Q: What are the starting sequences, and how does the binder sit on its target?

A: The target is a metal-binding protein: MTVLGDRVQKEELLHLHMLFIHVRKYYETITNEEIPTERYNSLHISPVHIHKNKKSHKEAILVLGQEIVDHIGRKPAMLSFSHEMSTPSEIAVEN

The starting design is a 79-residue minibinder: SEEDEDEEYRELKEIHVIFSRIVSLLISKIYKVENKEKKEEALATLLELVKEYDRAIRKLWKEEEEEEEEEEEEEEEEE

In silico complex, binder last:
């Protein structure tokens, strides 16, 4: 039974999965915003599901991470008033 | 097959890229915090998360390399 190698890989992957959940909670705590993670939730997997295989946890991490990036990197939905909906960052592209 | 191994290696790289993007975005948000004490506390917590992440991802990377070496040694002996 090759439990030693597989358990170590899985334990560290579960650690990564937990860390991404902590990152989400960390962001929600410092900003008072909630990150919508519907795709991640639909996978029905979390770090406590130690019986699920490594590939499922990797997919969960990728999906959750992407939803975090998508939320943090987007502009607020109601940012249209005084901020002038122009694209000021386009000017810096040439440099 | 070997394509499956490349895909798993690629997934680990994608995880790292995504985490790095998250960190960059978080730093940008923290930098806008006006309260110095809250900003410093947020940065310290972020640093702890980054250190734990780095430790975990390095172990995973190391485990992928060791598994490949182990398979090669077994083939040499039996064949």
């Amino acid at each position: 039974m090759t439990v030693l190698g597989d358990r170590v890989q899985k334990e560290e992957l579960l650690h990564l999965h937990m860390l991404f959940i902590h990152v989400r909670k960390y962001y929600e705590t410092i900003t008072n915003e909630e990150i919508p993670t519907e795709r991640y939730n639909s996978l029905h997997i979390s770090p406590v599901h130690i019986h699920k295989n490594k590939k499922s946890h990797k997919e969960a991490i990728l999906v959750l991470g992407q939803e975090i990036v998508d939320h943090i990197g987007r502009k607020p939905a109601m940012l249209s008033f005084s901020h002038e909906m122009s694209t000021p960052s386009e000017i810096a592209v040439e440099n | 097959s070997e394509e499956d191994e490349d895909e798993e290696y690629r997934e680990l790289k994608e995880i790292h890229v995504i985490f790095s993007r998250i960190v960059s975005l978080l730093i940008s948000k923290i930098y806008k915090v006006e309260n110095k004490e809250k900003k410093e506390e947020a940065l310290a917590t972020l640093l702890e998360l980054v250190k734990e992440y780095d430790r975990a991802i390095r172990k995973l990377w190391k485990e992928e390399e060791e598994e490949e070496e182990e398979e090669e040694e077994e083939e040499e002996e039996e064949e």

All structures and changes in binding here come from computation, with nothing measured. The binder lays two helices against a largely hydrophobic, helical face of the target. From the first helix, Ile15, Ile18, Phe19, Ile22, Leu25 and Leu26 cover a patch that includes the target's Phe20, Leu62, Val69 and Ile72. The second helix runs past the target's Tyr26, Leu19 and Leu16. Salt bridges join binder Glu8 to target Lys58 and binder Lys59 to target Glu12. Each mutant is made from the template, meaning the best design so far, and compared with it.

Q: Does Ile22→Asn/Leu60→Arg improve binding to the target?

A: No, predicted binding is far worse, and the mutant has no reliable docked position. In the template, Ile22 nestles among the target's Phe20, Gly65, Ile68 and Val69, while Leu60 lies against its Gln9, Glu12, Leu13 and Leu16. Burying polar or charged groups in such greasy surroundings is probably costly, though either change could be responsible.

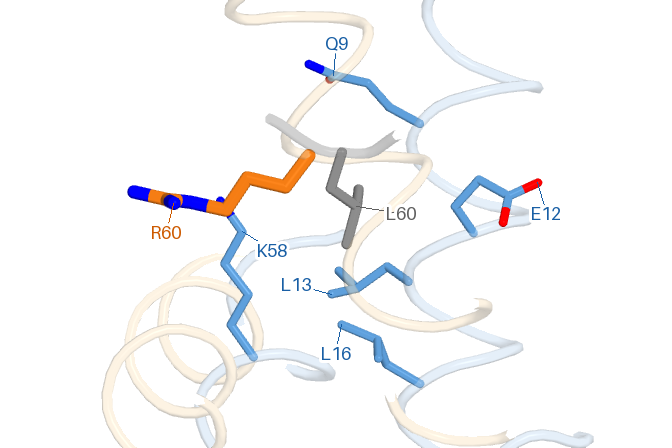
Leu60→Arg, laid onto the template's pose near target Gln9, Glu12, Leu13 and Leu16, with the old side chain gray, the new one orange and target residues blue. These views use one predicted model apiece and draw its polar contacts as dashes; the description keeps to bonds found in a majority of the models.

Q: Does the Phe19→Met/Leu43→Pro/Lys59→Phe mutant bind less well than the template?

A: Yes, it is predicted to bind less well. Met19 keeps the contact with target Phe20 and adds Val23. Phe59 rests on the target's Val8 and Glu12 but cannot form lysine's salt bridge. Position 43 only grazes the target before and after, yet a proline there may distort the second helix. Either that or the lost charge pair could outweigh the contacts gained.

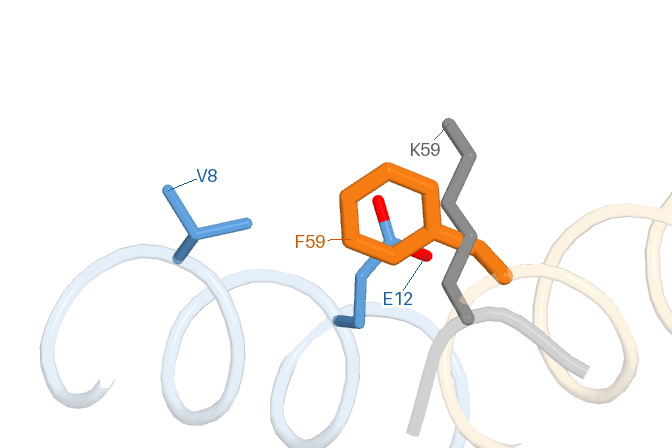
Lys59→Phe beside target Val8 and Glu12.

Q: Does Glu8→Asp give better affinity than the template has?

A: No, predicted affinity is about equal. The shorter acid, on the first helix, stops packing against target Lys58 but keeps the salt bridge, so that packing seems to matter little.

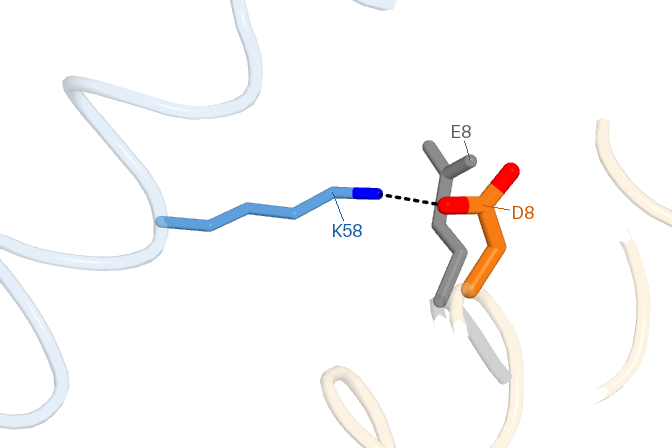
Glu8→Asp beside target Lys58.

Q: Would you keep Glu8→Arg/Phe19→Arg/Ala42→Gly or drop it?

A: Drop it; predicted binding suffers badly, and no trustworthy pose emerges. Arg8 puts a positive charge where glutamate paired with target Lys58. Arg19 replaces a ring that lay against target Phe20 with another charge. Glycine could still make Ala42's backbone hydrogen bond to target Tyr26, but may loosen the helix. The blame cannot be divided among them.

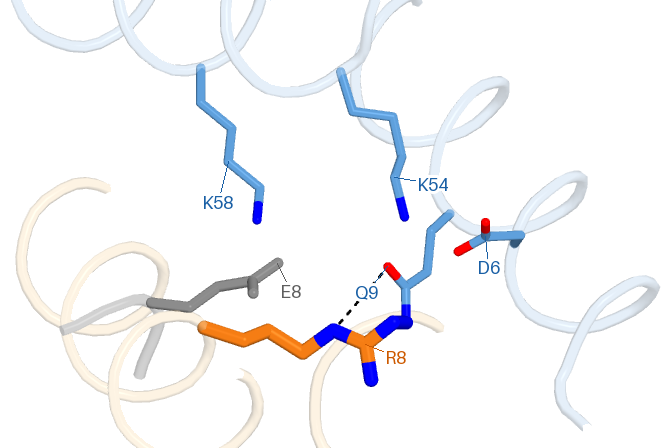
Glu8→Arg with target Asp6, Gln9, Lys54 and Lys58.

Q: Tell me whether Glu68→Ala affects binding.

A: It doesn't appear to in the prediction. Position 68 lies in the acidic end of the second helix, and neither side chain makes lasting contact with the target.

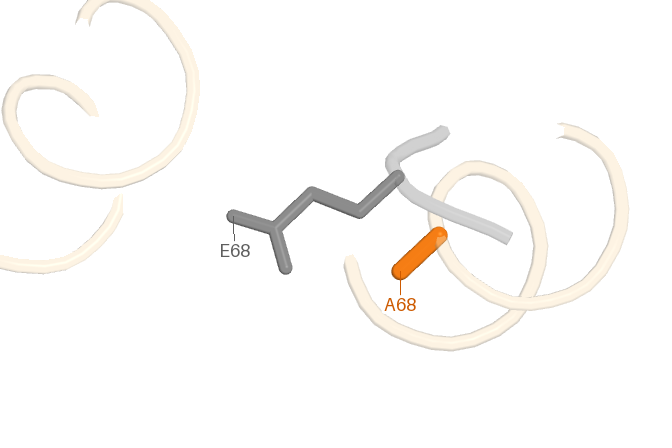
Glu68→Ala, with no target residue close enough to draw.

Q: What's the verdict on Leu43→Ile/Tyr53→Phe/Glu67→Asp?

A: Neutral, with predicted binding essentially unchanged. Phe53 keeps tyrosine's contact with target Leu16 and adds Phe20, which suggests the hydroxyl is dispensable. Position 43 still only brushes target Tyr26, and position 67 stays clear of the interface.

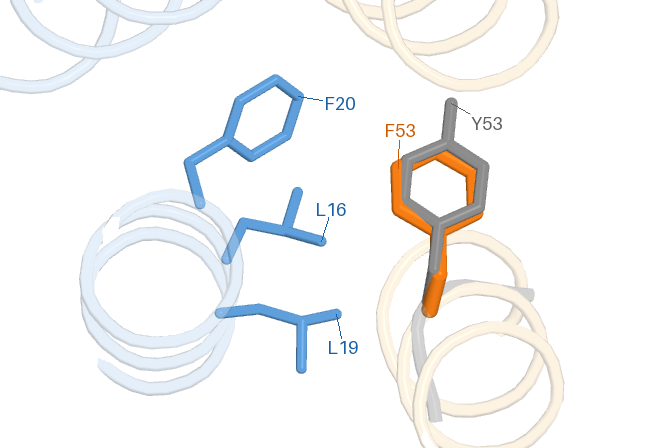
Tyr53→Phe among target Leu16, Leu19 and Phe20.

Q: Does Glu14→Arg/Glu63→Ile/Glu72→Leu improve binding?

A: Yes, predicted binding improves, and this mutant becomes the template. Glu14 hardly reached target Leu62, whereas arginine lies against it. Glu63 only skimmed target Gly5, whereas isoleucine packs against Val8. Position 72 makes no steady contact either way. Extra nonpolar contact at both ends of the second helix's partner surface or on Leu62 may help, as may removing acids from a very acidic binder, but no single change can take the credit.

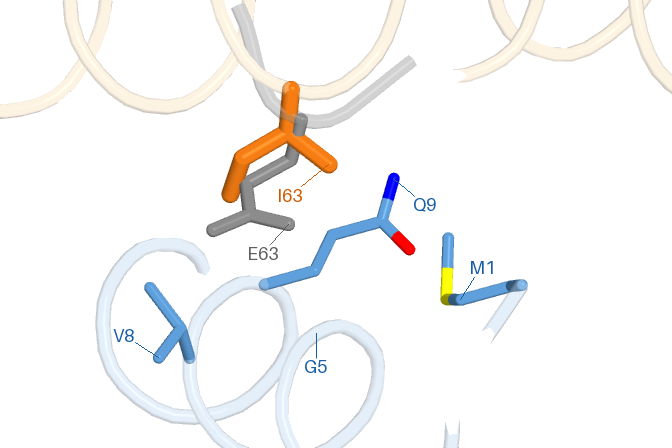
Glu63→Ile near target Met1, Gly5, Val8 and Gln9.

Q: Does the Arg14→Lys/Glu52→Arg mutant bind less well than the template?

A: No, it is expected to bind just as well. Lys14 loses most of arginine's contact with target Leu62, which hints that this contact is not essential. Arg52 leans on target Leu19 as glutamate did, presumably through the carbon stem both side chains have.

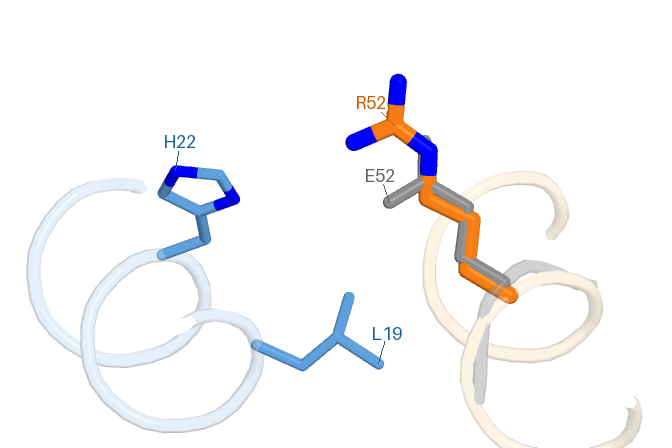
Glu52→Arg near target Leu19 and His22, with the old binder laid onto the new pose.

Q: Does Leu25→Pro give better affinity than the template has?

A: No, predicted affinity is poorer. Leu25 spans the target's Val69, Ile72 and Gly73, while proline reaches only Ile72. The binder's Leu26 and Lys29 also lose their hold on Ile72. Proline cannot donate a backbone hydrogen bond, so it probably disturbs the first helix and shifts those neighbours.

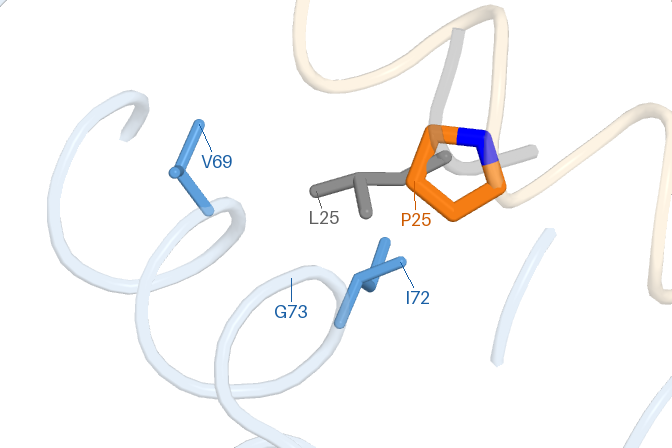
Leu25→Pro facing target Val69, Ile72 and Gly73.

Q: Would you keep Glu48→Gly/Lys59→Arg or drop it?

A: Either way; predicted binding doesn't shift, so the template stays. Arg59 preserves both the packing and the salt bridge with target Glu12, as one long basic side chain can when replacing another. Position 48 has no steady contact before or after.

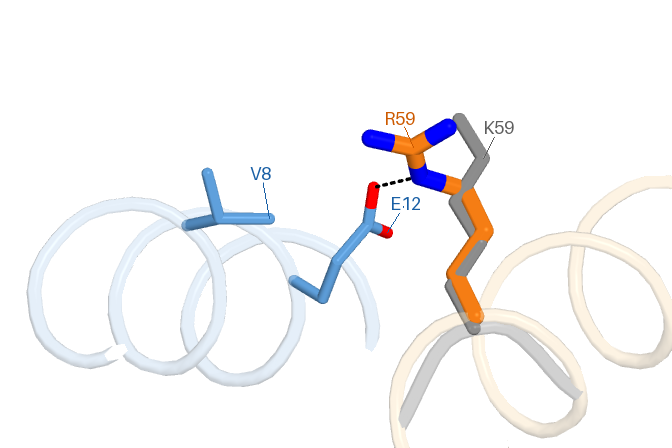
Lys59→Arg beside target Val8 and Glu12.

Q: Tell me whether Glu8→Asp affects binding on the current template.

A: It doesn't appear to; the prediction is again about level. Here Glu8 meets target Lys58 only through a salt bridge, and aspartate supplies the same.

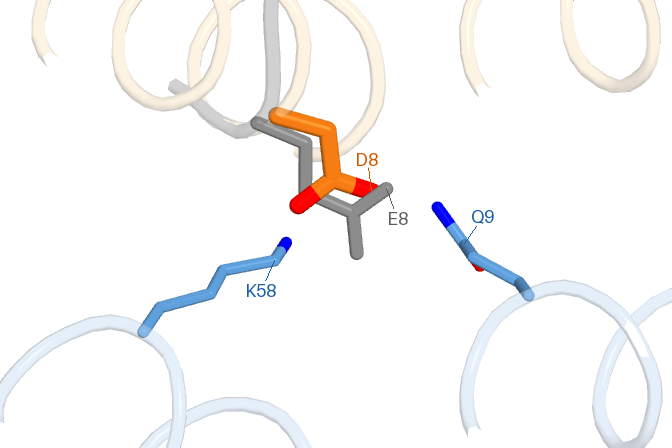
Glu8→Asp near target Gln9 and Lys58.

Q: What's the verdict on Leu49→Trp/Glu67→Tyr?

A: Neutral, with computed binding about the same. Trp49 keeps leucine's contacts with target Val23 and Tyr26 and extends to Leu19, while Tyr67 just brushes the target's Thr2 and Gly5. Meanwhile the binder's Ile15 and Ile22 come away from target Phe20. The bulky ring may gain contact for one helix at the other's expense.

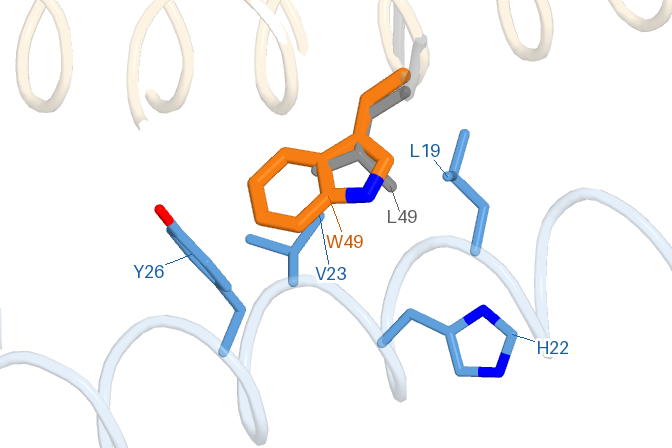
Leu49→Trp near target Leu19, His22, Val23 and Tyr26, with the old binder laid onto the new pose.

Q: Does Phe19→Leu/Leu25→Asn/Tyr53→Trp improve binding?

A: No, it is predicted to make binding much worse, leaving no dependable pose. Leu19 on the binder removes the ring that met target Phe20. Asn25 puts a polar amide where leucine covered target Val69 and Ile72, and Trp53 adds bulk beside target Leu16. Lost packing, buried polarity or crowding could each contribute.

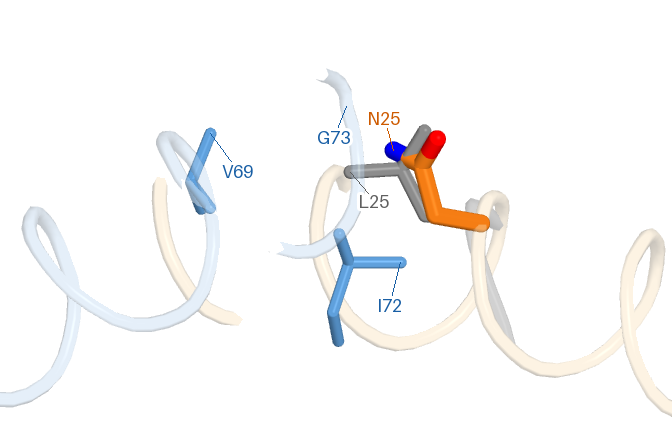
Leu25→Asn, laid onto the template's pose beside target Val69, Ile72 and Gly73.

Q: Does the Leu25→Ala/Glu67→Leu mutant bind less well than the template?

A: No, just as well by prediction. Ala25 keeps target Ile72 but gives up Val69 and Gly73, and position 67 still has no steady contact. Nearby packing rearranges, with binder Ile18 moving from target Leu62 to Phe20. Alanine gives up the same direct contacts as proline did, so proline's penalty more likely arises from its effect on the backbone.

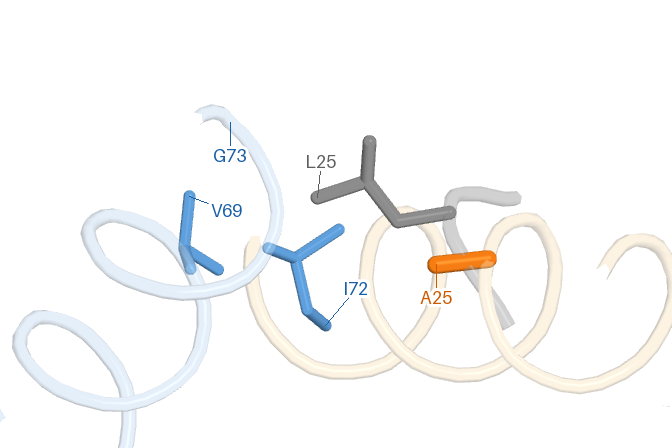
Leu25→Ala facing target Val69, Ile72 and Gly73.

Q: Does Ala56→Ile give better affinity than the template has?

A: Yes, predicted affinity is better, and the change is carried into the template. Alanine, on the second helix, touched only target Leu16, while isoleucine also reaches Glu12 and His15. Around it, binder Ile15 gains target Leu16, and binder Leu49 and Tyr53 gain target Leu19. The larger hydrophobic side chain seems to fill spare room, and since it is the only change, the gain belongs to it.

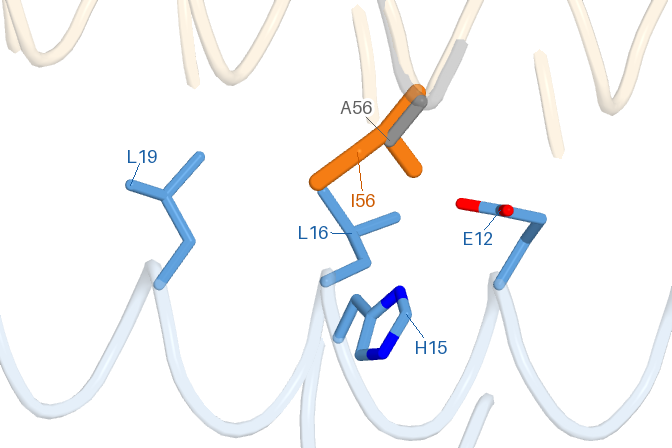
Ala56→Ile among target Glu12, His15, Leu16 and Leu19.

Q: Would you keep Lys29→Glu or drop it?

A: Either way; predicted binding holds steady, and the template keeps lysine. Glu29 still lies against target Tyr27 and Ile72 and adds a salt bridge to Lys75, while binder Leu26 loses Ile72. The new charge pair may be too exposed to water to add much, or the lost packing may cancel it.

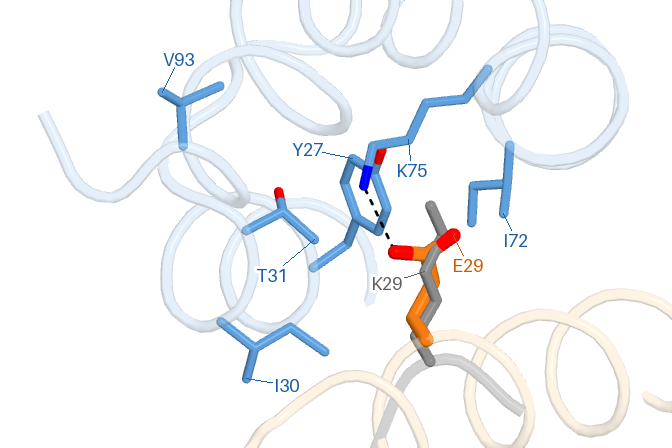
Lys29→Glu near target Tyr27, Ile72 and Lys75.

Q: Tell me whether Glu5→Ile/Tyr53→Gly affects binding.

A: It seems to: predicted binding improves, making this the new template. Position 5 has no steady contact before or after. Tyr53 lay against target Leu16 and Leu19, whereas glycine scarcely reaches Leu19. Elsewhere, the binder's Ile18, Phe19 and Ile30 gain the target's Phe20, Leu19 and Tyr26 respectively, while binder Ile15 loses Leu16 and Phe20 and binder Glu8 loses its salt bridge. Removing the ring may let the helices settle differently, but the contacts don't clearly explain the gain, and neither change is tested alone.

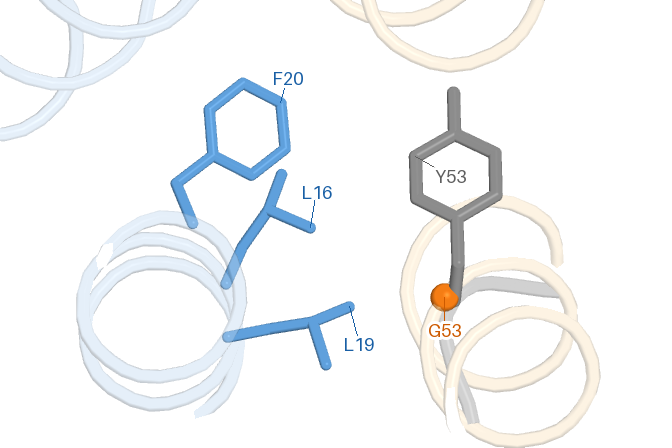
Tyr53→Gly near target Leu16, Leu19 and Phe20.

Q: Which design is best overall?

A: That last template, which carries Glu5→Ile/Glu14→Arg/Tyr53→Gly/Ala56→Ile/Glu63→Ile/Glu72→Leu. It is predicted to bind far better than the starting design, with a confidently modelled interface.

Its sequence is: SEEDIDEEYRELKRIHVIFSRIVSLLISKIYKVENKEKKEEALATLLELVKEGDRIIRKLWKIEEEEEEEELEEEEEEE

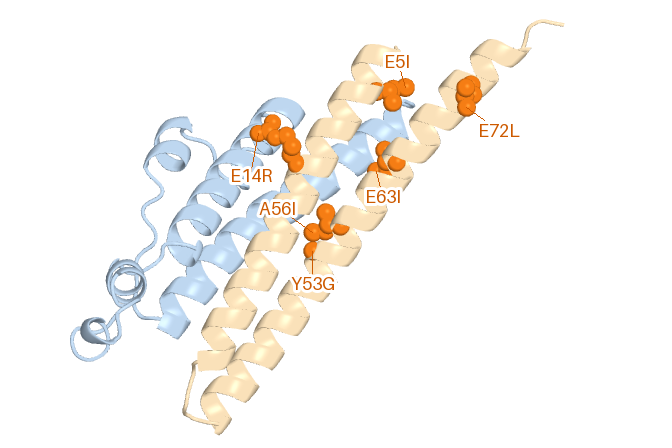
The final complex, with the target pale blue, the binder pale orange and side chains that differ from the start as orange spheres.

Q: What does this target want from a binder?

A: The predictions favor hydrophobic coverage from two intact helices. On the first, Ile15, Ile18, Phe19, Ile22, Leu25 and Leu26 cover the target's surface from Phe20 and Leu62 to Val69 and Ile72, although alanine is tolerated at 25. On the second, Thr45, Leu46 and Leu49 surround target Tyr26, and Ile56, Leu60 and Ile63 follow the target's helix from Leu16 to Val8. The clearest single gain is a larger, branched hydrophobic side chain at 56, while 53 needs no ring in the final setting.

Charged side chains suit the rim, where binder Glu11 ends up paired with target Lys58 and binder Arg55 with target Glu12. The rim is forgiving: either acid serves at 8, either base at 59, and either charge at 29 or 52.

The predictions argue against proline within the helices, most directly at 25. They also caution against polar or charged side chains at 19, 22, 25 and 60, though that evidence comes only from mutants with several changes.